Q: The target is a GYD domain-containing protein from Rhodobacterales, with this sequence: MAKYLVRAGYNDSGFKGMVSNPSDRGEAIKGITAALGITTECIYFSPSTAEAIMIVESDAEKNARLMMVVMSSGTFSGGSMVELIDTDSMLSAMQDSGKLLGTYKSTTG

The starting minibinder is: SEEIRIQIRFLRNEIRMFRMVVDMLRNELAAGDASEEEAAETRSDIRYLEKFIEEWTRQIEELERELAS

Modelled complex:
Amino acid sequence: MAKYLVRAGYNDSGFKGMVSNPSDRGEAIKGITAALGITTECIYFSPSTAEAIMIVESDAEKNARLMMVVMSSGTFSGGSMVELIDTDSMLSAMQDSGKLLGTYKSTTG
Amino acid sequence: SEEIRIQIRFLRNEIRMFRMVVDMLRNELAAGDASEEEAAETRSDIRYLEKFIEEWTRQIEELERELAS
């Protein structure tokens, strides 16, 4: 399981449909993600870009299932899922990379 | 009536999305590899998703009656 930033853009039909059928979009989205075994940390909407945006804990197989569902629905124009790493893990990666680069240059230099 | 047709299309798309997930879960149950605990959770998820489908189906039926009147 890893953390992902999920963005799903509504197409024109989907956006108009939401205005015409007001509902708790968060509840519907959580129903789908929970059933796919995806843990949703938060859900937000960006009206200016017409996107649903969420942070989830998931994996590659669950992500593929979600994207198949989303892209087949007729409501969305596209989407993306970007793997995230916390700042502590990112710091460790930077420190390890610096050691490898420094070691290579120092020993061969 | 164009507005009603937009509403119906949106609801049909939502039902399609939820039905795809229900079908995936039913296929998992049919595979028979899940523990009893996992299977019960999957059946609960299916029931929850089907409540959305049922409500949206009811709304479509009402909208279709409005379109016909």

What is the site like?

A: It is mostly helical, with a hydrophobic patch at target Ile32, Leu36 and Val69 and charges at target Arg25 and Arg65. The binder meets it with two helices. All structures and binding effects here are computed, not measured.

Q: Does N27A+T57R make the starting design a weaker binder?

A: No, predicted binding is about the same. Neither position, on helices 1 and 2 respectively, holds a steady target contact before or after. The starting design remains the current lead.

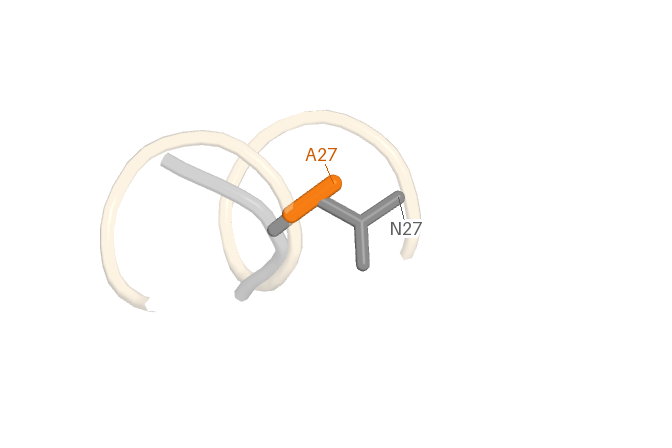
N27A, with the old side chain gray and the new orange; target residues, blue in close-ups, are too distant to appear. Throughout, dashed lines are the polar contacts of just the one model drawn; only those that persist from model to model count as bonds in the text.

Q: Should I expect R9S+V21I to leave binding intact, or change it?

A: Expect a large change for the worse. On helix 1, Arg9 hydrogen-bonds to target Ser13, and Val21 nestles against target Ile32, Leu36 and Val69. The mutant cannot be placed reliably, so the cause is unresolved.

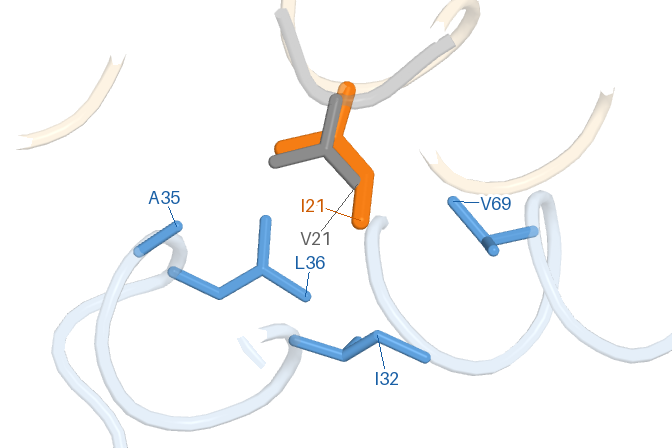
V21I beside target Ile32, Ala35, Leu36 and Val69.

Q: Is E14I+M17E likely to harm binding?

A: Yes, likely very harmful. Binder Glu14 forms a salt bridge with target Arg25, while binder Met17 lies against target Val69 and Ser73. No dependable complex emerges, plausibly because a charge pair disappears and a carboxylate faces a hydrophobic surface.

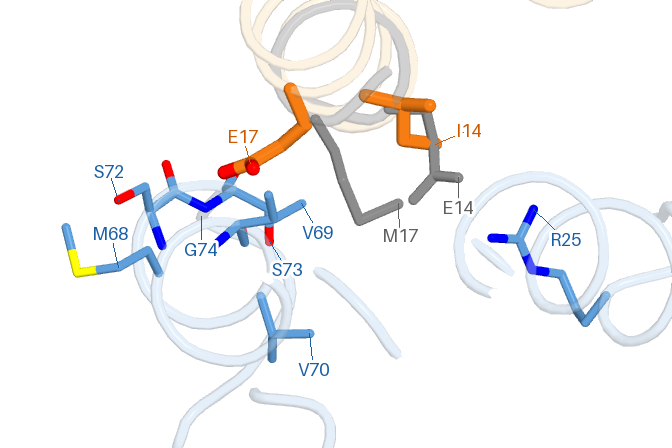
E14I+M17E laid onto the earlier pose, with target Arg25, Val69 and Ser73.

Q: Does F10Y+E14L weaken binding?

A: Yes, it is predicted to. Binder Phe10 rests on target Gly17, Met18, Asn21 and Arg25; tyrosine instead covers target Gly14, Gly17 and Arg25, hydrogen-bonding to the arginine. Binder Leu14 only grazes target Thr75. The new bond may not repay the lost salt bridge and altered packing.

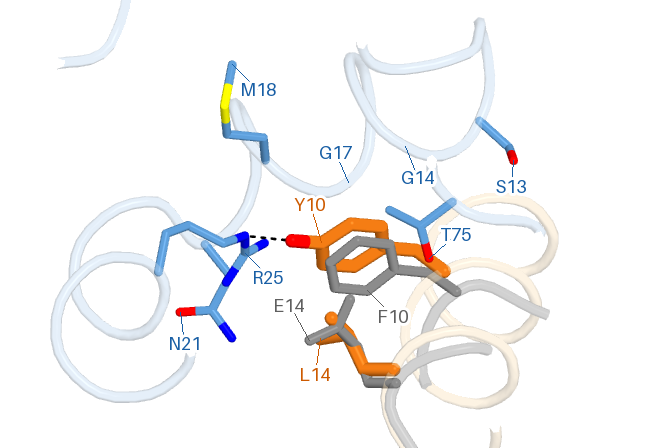
F10Y+E14L near target Gly14, Gly17, Arg25 and Thr75.

Q: Would F10I+V21T leave binding intact?

A: No, predicted binding is far worse, with no trustworthy placement. Binder position 10 loses the ring lying over target Gly17, and position 21 gains a hydroxyl where valine meets the hydrophobic patch. Either could be responsible.

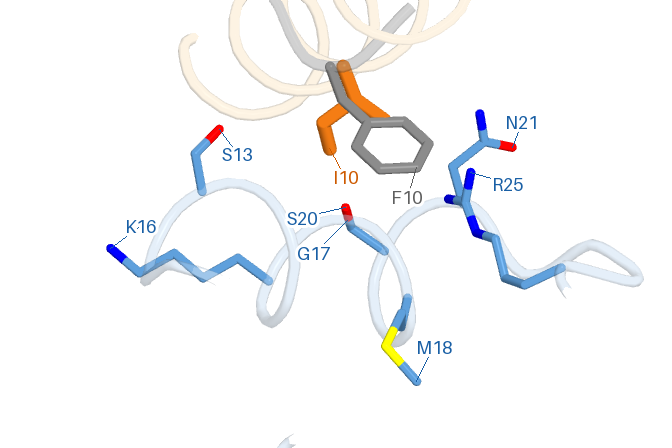
F10I near target Gly17, Met18, Asn21 and Arg25.

Q: Is D45V+F52R, on helix 2, likely to be harmful?

A: Yes, likely harmful. Valine keeps aspartate's contact with target Ala35, but arginine loses phenylalanine's packing against target Glu27 and Ala28. Binder Phe18 also leaves target Ala28, and binder Tyr48 and Leu49 leave target Gly31, suggesting the ring supports neighbouring packing.

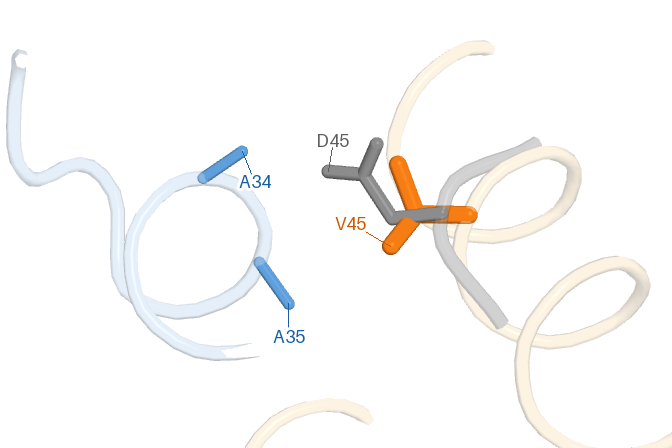
D45V beside target Ala34 and Ala35.

Q: Does R9K+D45M make a weaker binder?

A: No, modelled binding is essentially unchanged. Binder Lys9 merely brushes target Ser13, losing the hydrogen bond. Binder Met45 reaches target Ala34 as well as Ala35, while binder Tyr48 loses target Gly31. Neither mutation is kept.

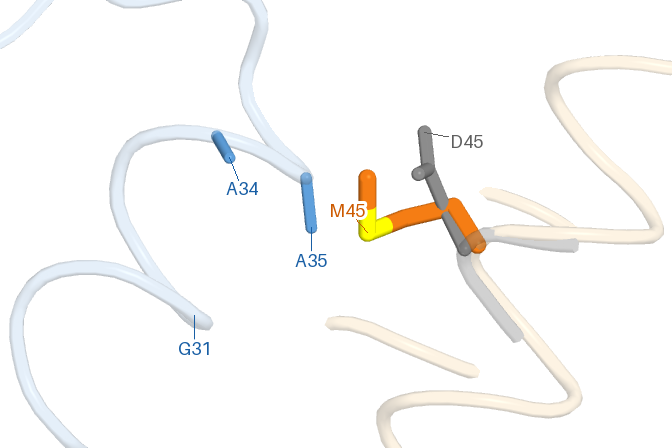
D45M with target Gly31, Ala34 and Ala35.

Q: Should I expect L25W+Y48N to change binding?

A: Yes, expect it to worsen. Binder Leu25 hardly reaches target Ala35, whereas tryptophan hydrogen-bonds to that backbone and leans on target Arg65. However, binder Asn48 and Leu49 are both out of touch with target Gly31, a loss that may outweigh the gains.

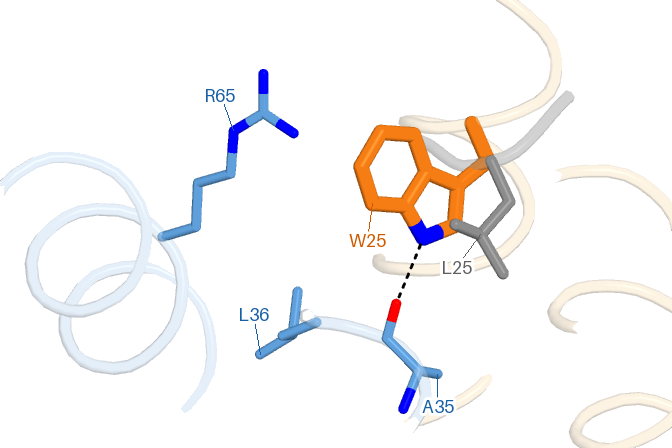
L25W with target Ala35, Leu36 and Arg65.

Q: Is Q7H+F18W likely to hurt?

A: Yes, likely severely. On helix 1, Gln7 lies against target Ser20 and Asn21, and Phe18 against target Ala28 and Ile32. The mutant's position is uncertain. Tryptophan may be too bulky here, though histidine could contribute.

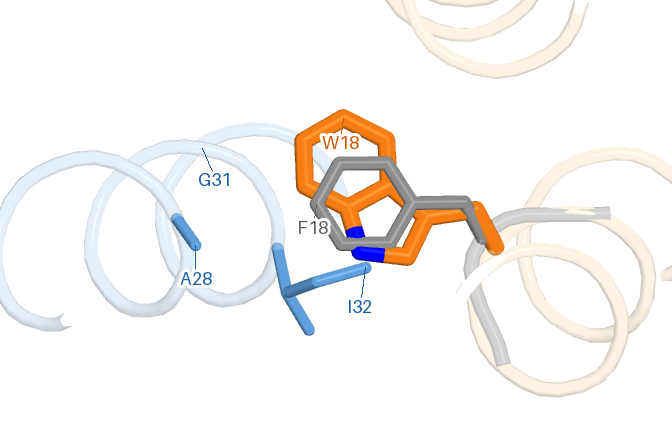
F18W beside target Ala28, Gly31 and Ile32.

Q: Does M20L+D45F weaken binding?

A: Yes, in the prediction. Binder Met20 sits against target Ser72, while leucine only skims it and target Val69. Binder Phe45 adds target Ala34 to the Ala35 contact. Methionine's longer reach may matter, but the mutations are not separated.

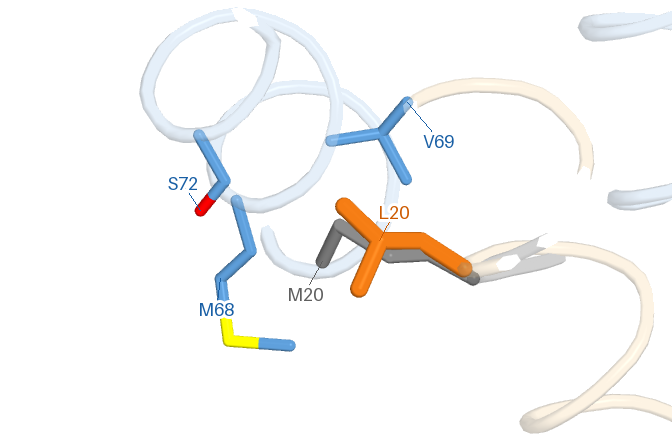
M20L near target Met68, Val69 and Ser72.

Q: Would I6A+F18W preserve binding or change it?

A: Change it, much for the worse, with no reliable complex predicted. Alanine shortens binder Ile6, which touches target Lys16, and tryptophan again enlarges the ring facing target Ala28 and Ile32. Suspicion of F18W grows, although it never appears alone.

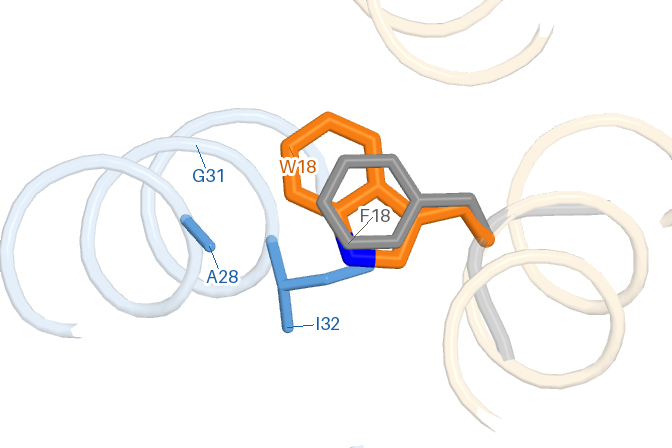
F18W with target Ala28, Gly31 and Ile32.

Q: Is R9N+D45N likely to be harmful?

A: No, likely beneficial, and this design becomes the current lead. Binder Asn9 scarcely reaches target Ser13, giving up arginine's hydrogen bond, and binder Asn45 touches target Ala35 as aspartate does. These contacts do not explain the gain.

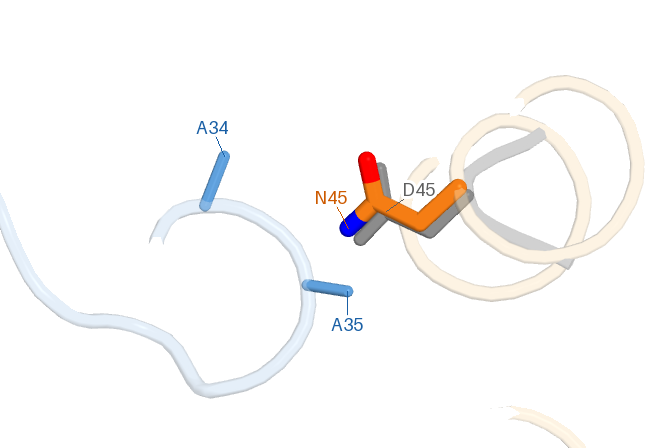
D45N beside target Ala34 and Ala35.

Q: Does F18I+N45M weaken that lead's binding?

A: Yes, predicted binding is far weaker. The mutations replace the ring against target Ala28 and Ile32 and the asparagine against target Ala35, and no clear arrangement results. Since binder Met45 is tolerated alongside R9K, F18I seems the likelier cause.

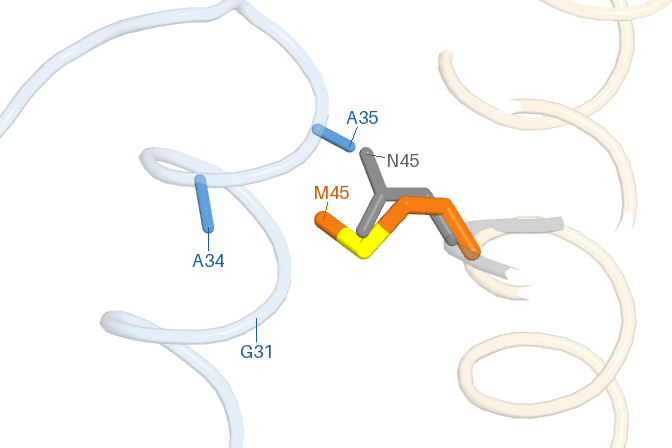
N45M near target Gly31, Ala34 and Ala35.

Q: Should I expect L25N+E28D to leave binding intact, or change it?

A: Expect a change for the better; both join the current lead. Binder Asn25 replaces leucine's packing against target Ala35 with a hydrogen bond to its backbone. The shorter binder Asp28 retains the salt bridge to target Arg65, and binder Val21 now reaches target Ala35. Compact polar side chains may let helix 1 settle more snugly.

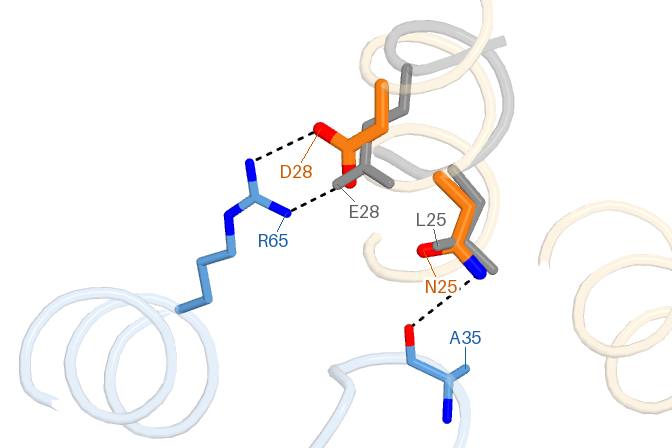
L25N+E28D with target Ala35 and Arg65.

Q: Is F18M+V21A likely to harm binding?

A: Yes, likely a great deal. Binder Met18 still meets target Ala28 and Ile32, but binder Ala21 loses target Ile32, Leu36 and Val69 and only grazes Ala35. Although binder Met17 gains target Ile32, the hydrophobic patch is probably underfilled.

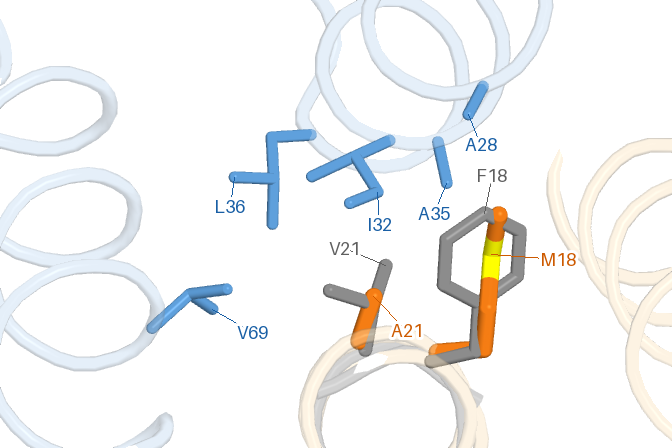
F18M+V21A with target Ala28, Ile32, Ala35, Leu36 and Val69.

Q: Does Q7N+Y48T make a weaker binder?

A: No, a stronger one by prediction, and both are kept. Binder Asn7 retains packing against target Ser20 and Asn21, adding hydrogen bonds to the former's backbone and to the latter. Binder Gln59 also bonds to target Asn21. This network may outweigh what binder Thr48 gives up: tyrosine's hydrogen bond to target Glu27 and contact with target Gly31.

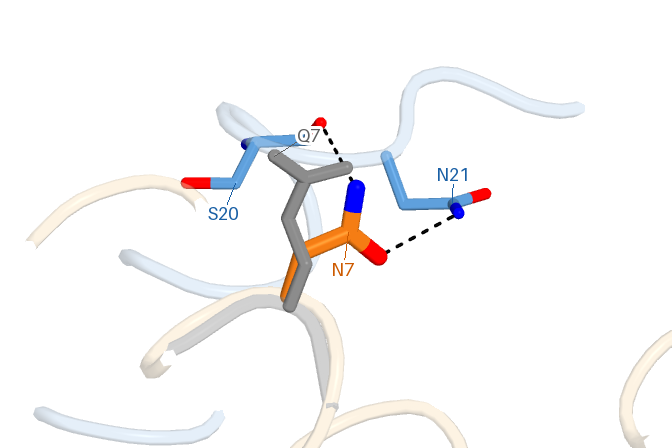
Q7N beside target Ser20 and Asn21.

Q: Which design is best overall?

A: The one carrying Q7N+R9N+L25N+E28D+D45N+Y48T, with a confidently modelled interface and far better predicted binding than the start: SEEIRININFLRNEIRMFRMVVDMNRNDLAAGDASEEEAAETRSNIRTLEKFIEEWTRQIEELERELAS

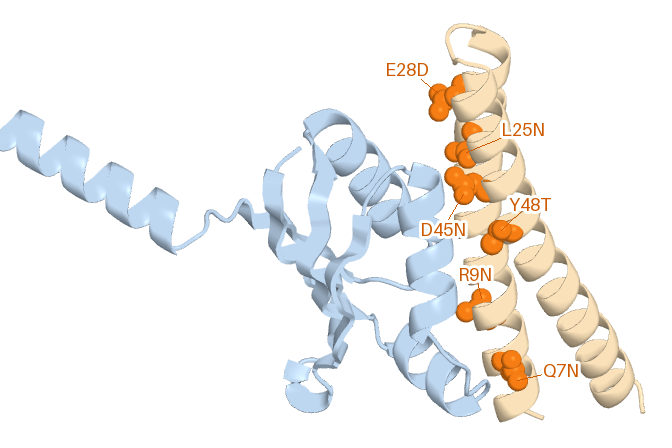
The final complex, target pale blue and binder pale orange, with side chains changed from the start as orange spheres.

Q: What does this target want from a binder?

A: The predictions favor a closely fitted hydrophobic face: binder Phe10 over target Gly17 and Met18, binder Phe18 and Phe52 at target Ala28, and binder Met17, Met20 and Val21 around target Val69.

Around that face, they favor acids at binder positions 14 and 28, opposite target Arg25 and Arg65, and asparagines at binder positions 7, 25 and 45, bonding to the backbone of target Ser20, Ala35 and Ala34. Binder Arg9 and Tyr48 appear replaceable.

They disfavor resizing binder Phe18 or Val21, replacing binder Phe10 or Glu14, and putting charge at binder positions 17 or 52. Because the mutations come in pairs, each single-position preference remains an inference.